# The interface between a minibinder and PqqD

The starting design was a 90-residue minibinder with no reliably modelled position on its target, coenzyme PQQ synthesis protein D (PqqD) from Desulfocapsa sulfexigens. No experiment underlies the structures or binding outcomes described here; all are predictions.

Target sequence: MIIKTQVYKLSKDVLRQEIDGETVLLDMKSENYFGLNDVGSHVLEMLQDGSNLDSLVSHLLSIYEIGKQQLEIDITELLQQLLDAGLISPS

Starting binder sequence: SIEALMEELIELRKEIGEEKMNEEMAKAFRMATRAFLGFLEREEEEEEEEEERLYNPNGKWVKIDELNEGEAEKVLKATIEMFKKYKENQ

Computed backbone of the complex, before any changes:
Amino acid sequence: MIIKTQVYKLSKDVLRQEIDGETVLLDMKSENYFGLNDVGSHVLEMLQDGSNLDSLVSHLLSIYEIGKQQLEIDITELLQQLLDAGLISPS
Amino acid sequence: SIEALMEELIELRKEIGEEKMNEEMAKAFRMATRAFLGFLEREEEEEEEEEERLYNPNGKWVKIDELNEGEAEKVLKATIEMFKKYKENQ
């Protein structure tokens, strides 16, 4: 469960490579692919140093012209997917 | 092309030599091979049109042998970059 003020940080158990502005994640243990577009790649960059949901949303709103509520929903879902896969952890 | 990427990866593997590859590289090569073969096996299926939303960051976990062509190409490119970095440090 994602908490808005909890800082999350990217873990290190997958192959991560940026290709043409998008990010490829390969989980070598499960043999699954997870591809992120440019917005998701930006989220990953922020998670390297640790970020919470409030900070991620605030930053992305300054870059992209998107609705705040839709962005919060999308980022929450992304963080939940990453948390469930063990790719991020509370810091 | 996806075939050209696979040929490049195979050549890089030969240049490095199997006995010098670490476990991570061997797993990555196996995954890249399965991505390539999986795409070829599914080549006759119609791919649904997919529009990329500018602000939708969500990804989807896809099994390595069920990737579409673009996804398989990205896996091959990522593996090639991994091998090139290894070779540069030798």

Each variant was compared with its parent, the best design up to that point. Residues belong to the binder unless assigned to the target.

## The central loop and helix 3

The first variant combined L54H in the loop with E71R in helix 3, neither site having assignable contacts. The predicted outcome was a loss of affinity. Its placement was also uncertain, leaving the loss unexplained.

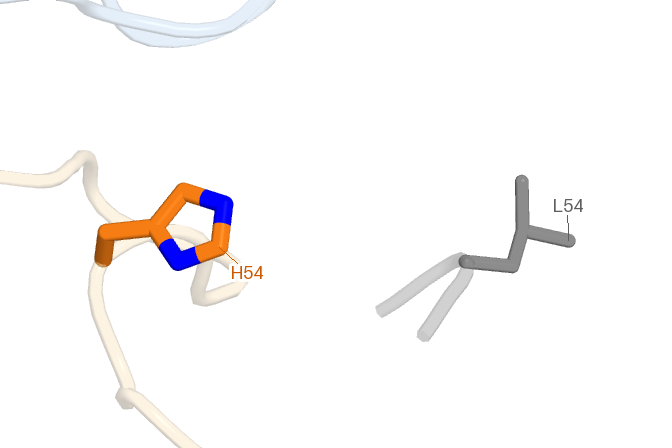
L54H is shown with the old binder overlaid on the new pose, the old side chain gray and the new orange; target residues, blue in close-ups, are too distant to appear. These views use one predicted model apiece and draw its polar contacts as dashes; the description keeps to bonds found in a majority of the models.

N56R and P57W altered adjacent loop residues with no known partners. Predicted binding was on par with the parent's. The larger side chains did not settle the binder on a site, and neither was kept.

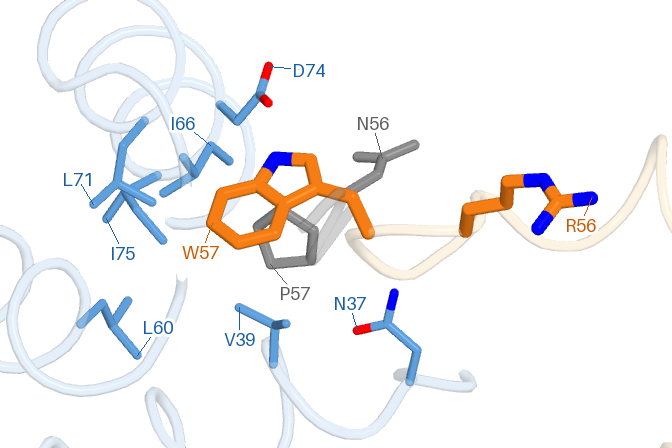
N56R and P57W are shown with target residues including N37, V39, D74 and I75.

D65E lengthened an acidic loop residue and K74L removed a charge from helix 3, again with no dependable starting contacts. Against the target, this variant was predicted to perform worse than the parent. It gave no trustworthy pose from which to infer a cause.

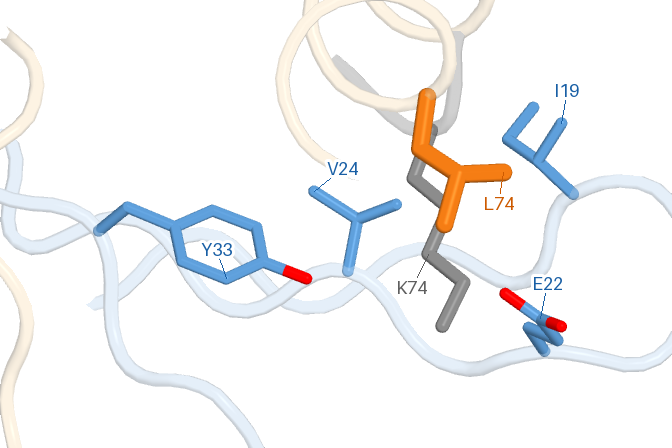
K74L is shown with target I19, E22, V24 and Y33.

K60E reversed a charge in strand 1, while K77R preserved one in helix 3; neither lysine had a defined partner. The computed result was a loss of affinity. The docking remained unresolved, and the starting design stayed the parent.

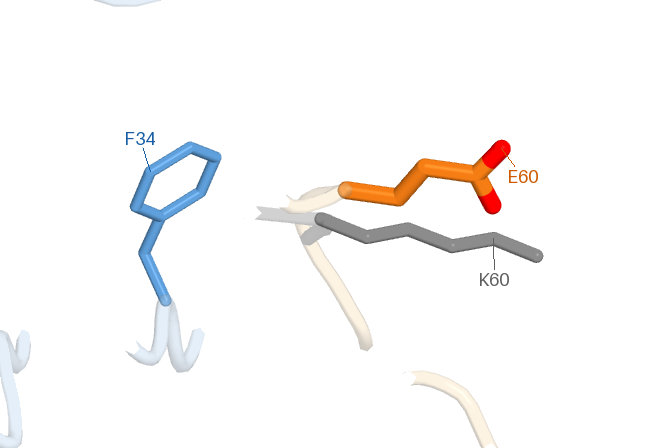
K60E is shown beside target F34.

## Strand 1 and the surrounding positions

N58I, just before strand 1, was paired with M82L in helix 3, both replacing residues whose contacts were unknown. Predicted binding was better than the parent's, and both mutations were carried forward. The binder now had a credible pose. I58 formed a backbone hydrogen bond with target N37 and lay against target V39, G40, D74, I75 and L78, while L82 met target L15. Covering these largely nonpolar patches may have anchored the binder, although the two contributions could not be separated.

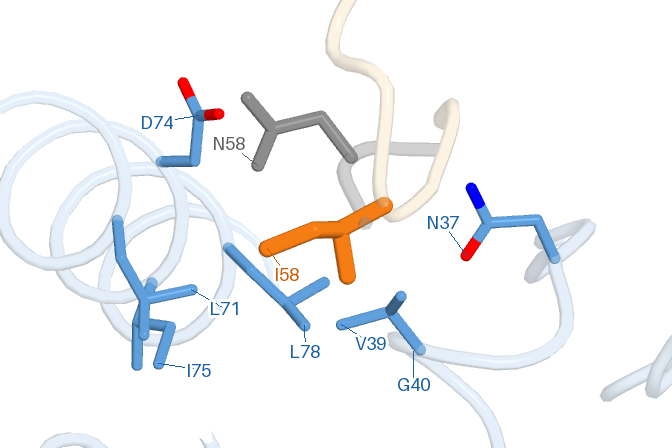
N58I is shown among target residues including N37, V39, D74 and L78.

K60Y changed a residue whose backbone bonded to that of target G35. Alongside it, K77L replaced a lysine that touched target I19 and formed a salt bridge with target D20. The variant was predicted to perform on par with the parent and was not retained. Y60 kept the backbone bond and added packing against target Y33 and G35; L77 still touched target I19 but lacked the salt bridge. With other contacts also shifting, gains and losses plausibly cancelled.

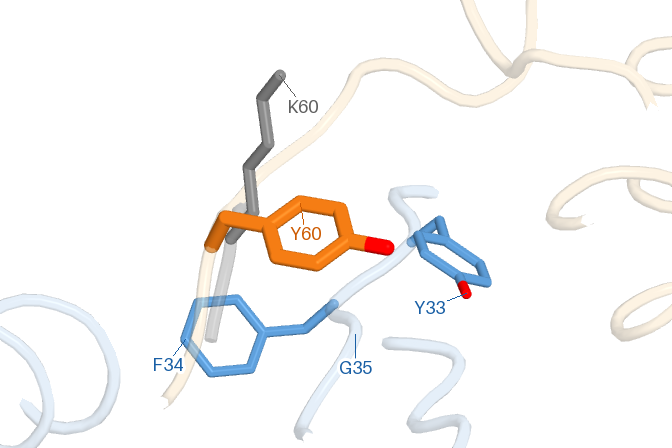
K60Y is shown with target Y33, F34 and G35.

G59M and K74L came next. G59 had only grazed target F34, G35, L36 and Q81, and K74 had formed a salt bridge with target E22. The predicted outcome was a large gain of affinity, making this the new parent. M59 nestled against target L36, L78, Q81 and L82, L74 covered target I19 and V24, and M31 in helix 2 gained contacts with target N32 and Y33. Methionine probably filled a leucine-rich hollow that glycine had left empty. K74L had earlier appeared in a poorer variant, but in another background, and neither mutation was tested alone.

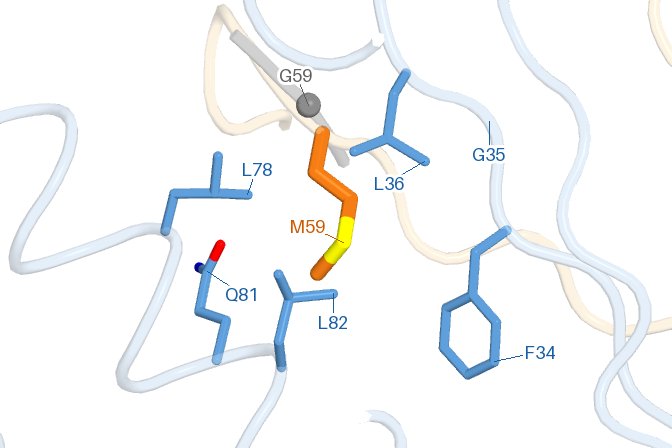
G59M is shown with target F34, G35, L36, L78, Q81 and L82.

L54P altered a loop residue with no persistent target contact, and K60R replaced the lysine paired with target G35. Modelled binding was better than the parent's, and both were kept. P54 made no lasting contact either, and R60 reproduced the lysine's interactions. Elsewhere, R30 gained a salt bridge to target E31 and W61 a hydrogen bond to target N32, while N56 lost its bond to target Q81. Proline may have stiffened the loop, but the local contacts did not explain the gain.

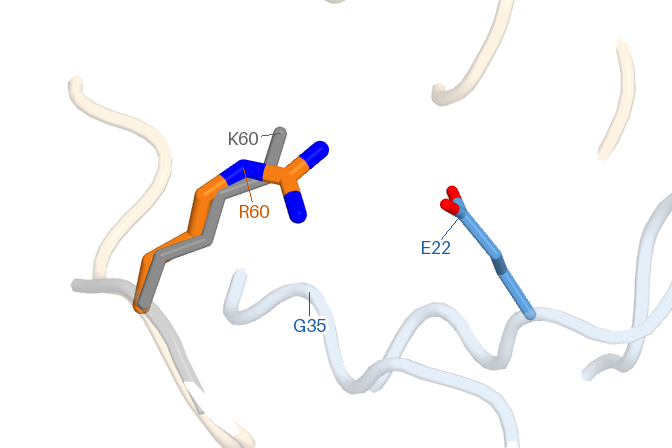
K60R is shown with target E22 and G35.

W61Q removed a tryptophan that rested on target N32 and F34 and hydrogen-bonded to the former; L67I changed a loop residue without a stable target partner. This variant was predicted to outperform the parent and replaced it. Q61 touched only target F34, I67 remained unengaged, and V62 lost its contact with target F34. A large ring thus seemed unnecessary at position 61, though the contacts offered no clear reason for improvement.

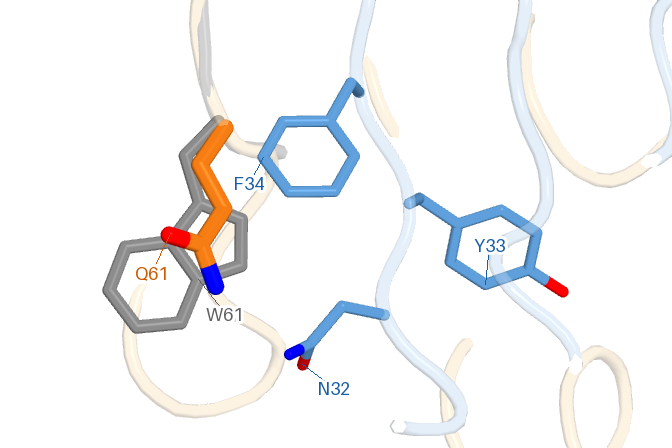
W61Q is shown with target N32, Y33 and F34.

## Helix 3 and the target surface around Q17

Q61G removed the side chain lying on target F34, and E81K reversed the charge of a residue lying on target Q17. The prediction was a large loss of affinity. G61 only brushed target Y33 and F34, whereas K81 kept its contact and added a hydrogen bond to the backbone of target E18. In helix 2, K27 and M31 lost hydrogen bonds to target M28 and Y33, respectively, while I64 gained a backbone bond to target E31. Glycine may have loosened the strand, although the charge reversal could also have contributed.

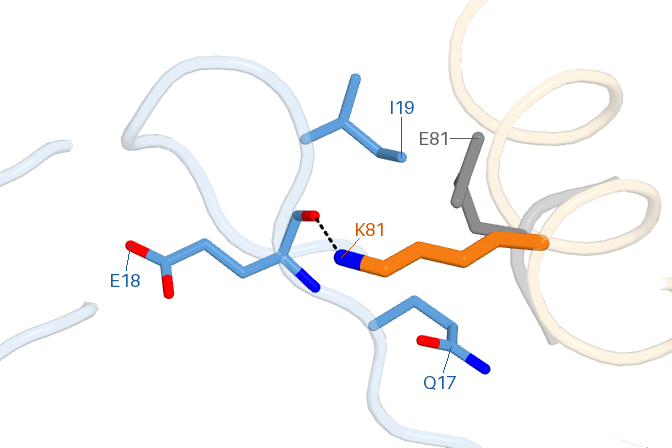
E81K is shown with target Q17, E18 and I19.

N56P changed a loop residue that skimmed target N37, and L82F enlarged the leucine seated against target L15, Q17 and L26. Predicted binding was far worse than the parent's. P56 had no lasting contact, F82 reached only target L15, and the same helix 2 bonds disappeared. The ring may have fitted poorly in the leucine's space, or proline may have distorted the loop.

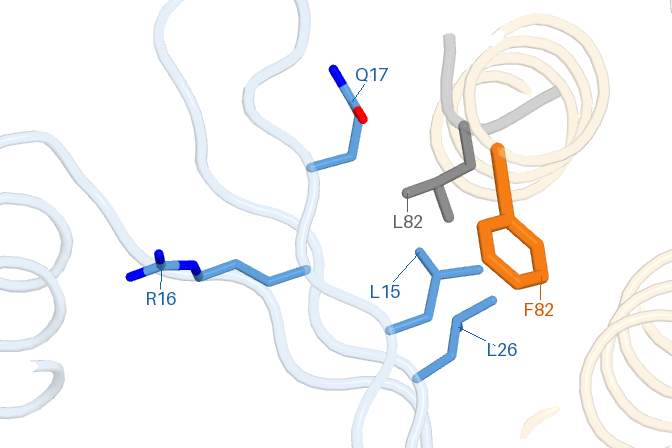
L82F is shown with target L15, R16, Q17 and L26.

L74I reshaped the side chain covering target I19 and V24, while E81L replaced the glutamate on target Q17. Against the target, the variant's computed performance matched that of the parent, which was retained. I74 touched only target V24, L81 stayed on target Q17, and K77 left target I19. The charge at position 81 appeared dispensable, unless opposing effects had cancelled.

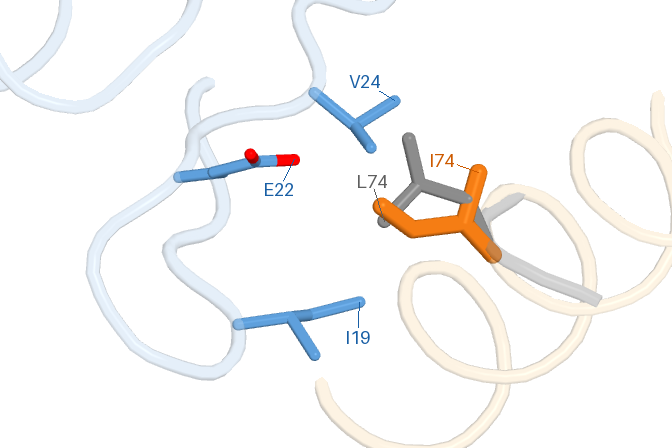
L74I is shown with target I19, E22 and V24.

E24F replaced a helix 2 residue touching target L15, and A78Q enlarged an alanine set against target Q17 and V24. A large loss of affinity was predicted, and the binder could no longer be placed reliably. Crowding at position 78 was a possible cause, but no new contacts could be assessed.

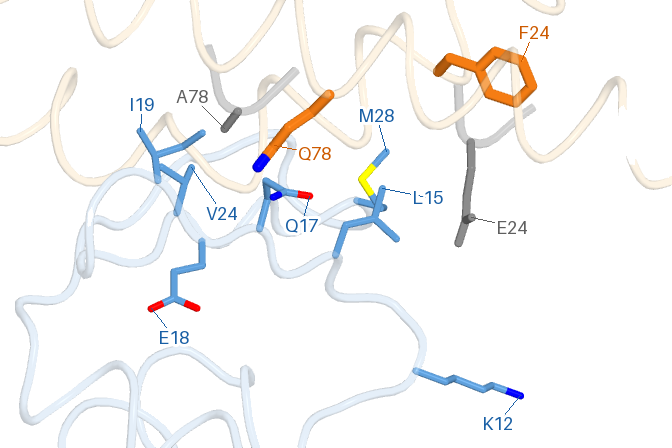
E24F and A78Q are overlaid on the parent's pose, with target residues including L15, Q17, V24 and M28.

E81D and L82S shortened neighbouring side chains, both of which touched target Q17, with L82 also reaching target L15 and L26. Expected binding fell far below the parent's. D81 made only glancing contact with target Q17 and I19, and S82 with target Q17. The shorter residues probably could not reach across the interface, and serine offered little nonpolar surface to the target's leucines.

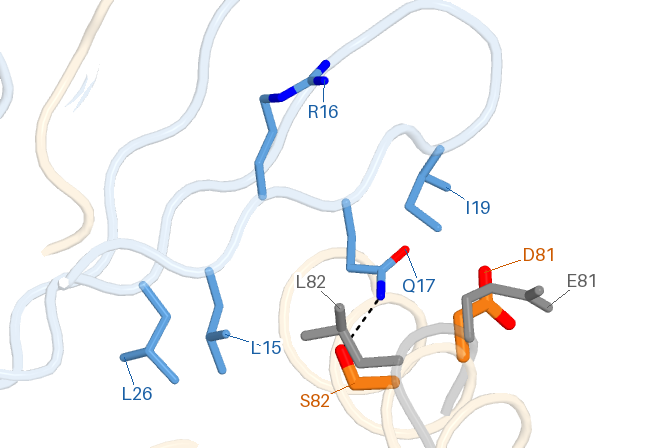
E81D and L82S are shown with target L15, R16, Q17, I19 and L26.

A78Q and E81D were then combined, at two sites adjoining target Q17, with A78 also meeting target V24. The variant was predicted to perform far worse than the parent. Q78 touched target Q17 but not target V24, D81 hydrogen-bonded to target Q17, and K27 and M31 again lost their bonds. Every variant carrying either mutation fared badly, suggesting a need for close, well-matched packing here, though neither was isolated.

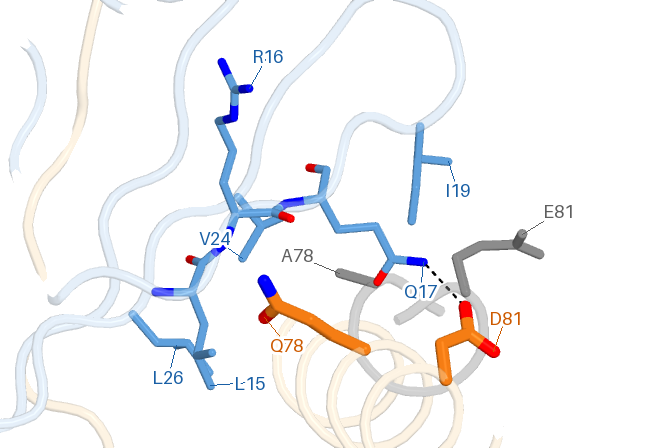
A78Q and E81D are shown with target residues including Q17, I19 and V24.

V75L enlarged a valine resting on target Y33, and K85D replaced a lysine hydrogen-bonded to target Q17. The predicted outcome was a loss of affinity. L75 added contact with target V24, but D85 scarcely reached target Q17. The lost hydrogen bond may have outweighed the added packing, or leucine may itself have been too bulky.

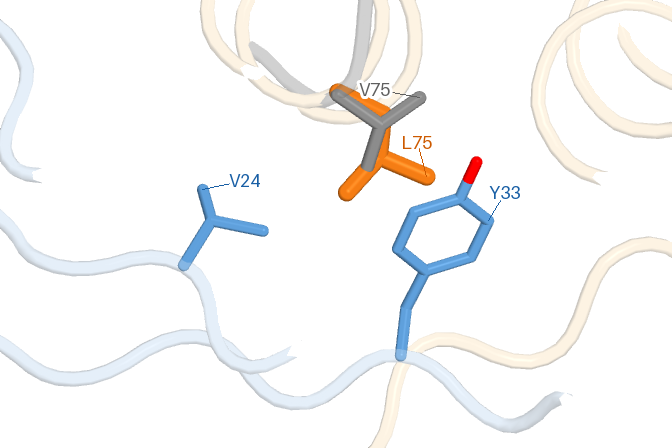
V75L is shown with target V24 and Y33.

## The interface as a whole

The best design was the parent established by W61Q and L67I, which also carried L54P, N58I, G59M, K60R, K74L and M82L. Its interface was confidently modelled, and its predicted binding was far better than that of the starting design.

Final binder sequence: SIEALMEELIELRKEIGEEKMNEEMAKAFRMATRAFLGFLEREEEEEEEEEERPYNPIMRQVKIDEINEGEAELVLKATIELFKKYKENQ

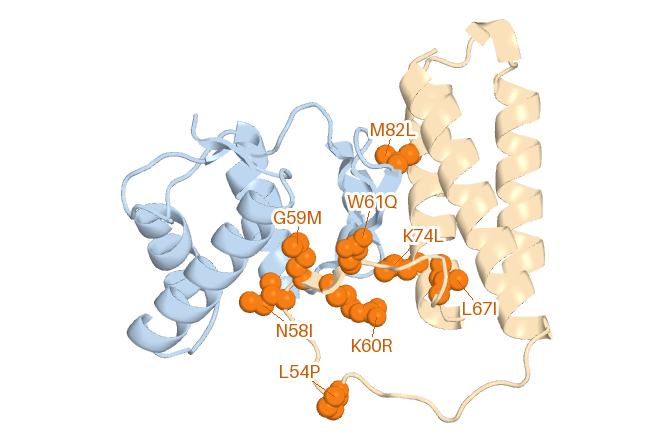
The final complex is shown with the target pale blue, the binder pale orange and the side chains differing from the start as orange spheres.

The predictions favoured a binder whose backbone at positions 58, 60 and 62 paired with target N37, G35 and Y33. Beside this pairing, they favoured nonpolar side chains, with I58 on target L78 and M59 among target L36, L78 and L82. Position 60 accepted lysine, arginine or tyrosine, and glutamine sufficed at 61. Helix 2 supplied M31 against target L26, M28 and Y33, and basic K27 and R34 near target E31.

Along helix 3, the preferred pattern was aliphatic residues at 74 and 75, a small alanine at 78, leucine at 82, and side chains at 81 and 85 long enough to reach target Q17. Because the mutations came in pairs, the warnings are tentative, but the predictions argued against proline at 56, glycine at 61, glutamine at 78, an aromatic or small polar residue at 82, and aspartate at 81 or 85.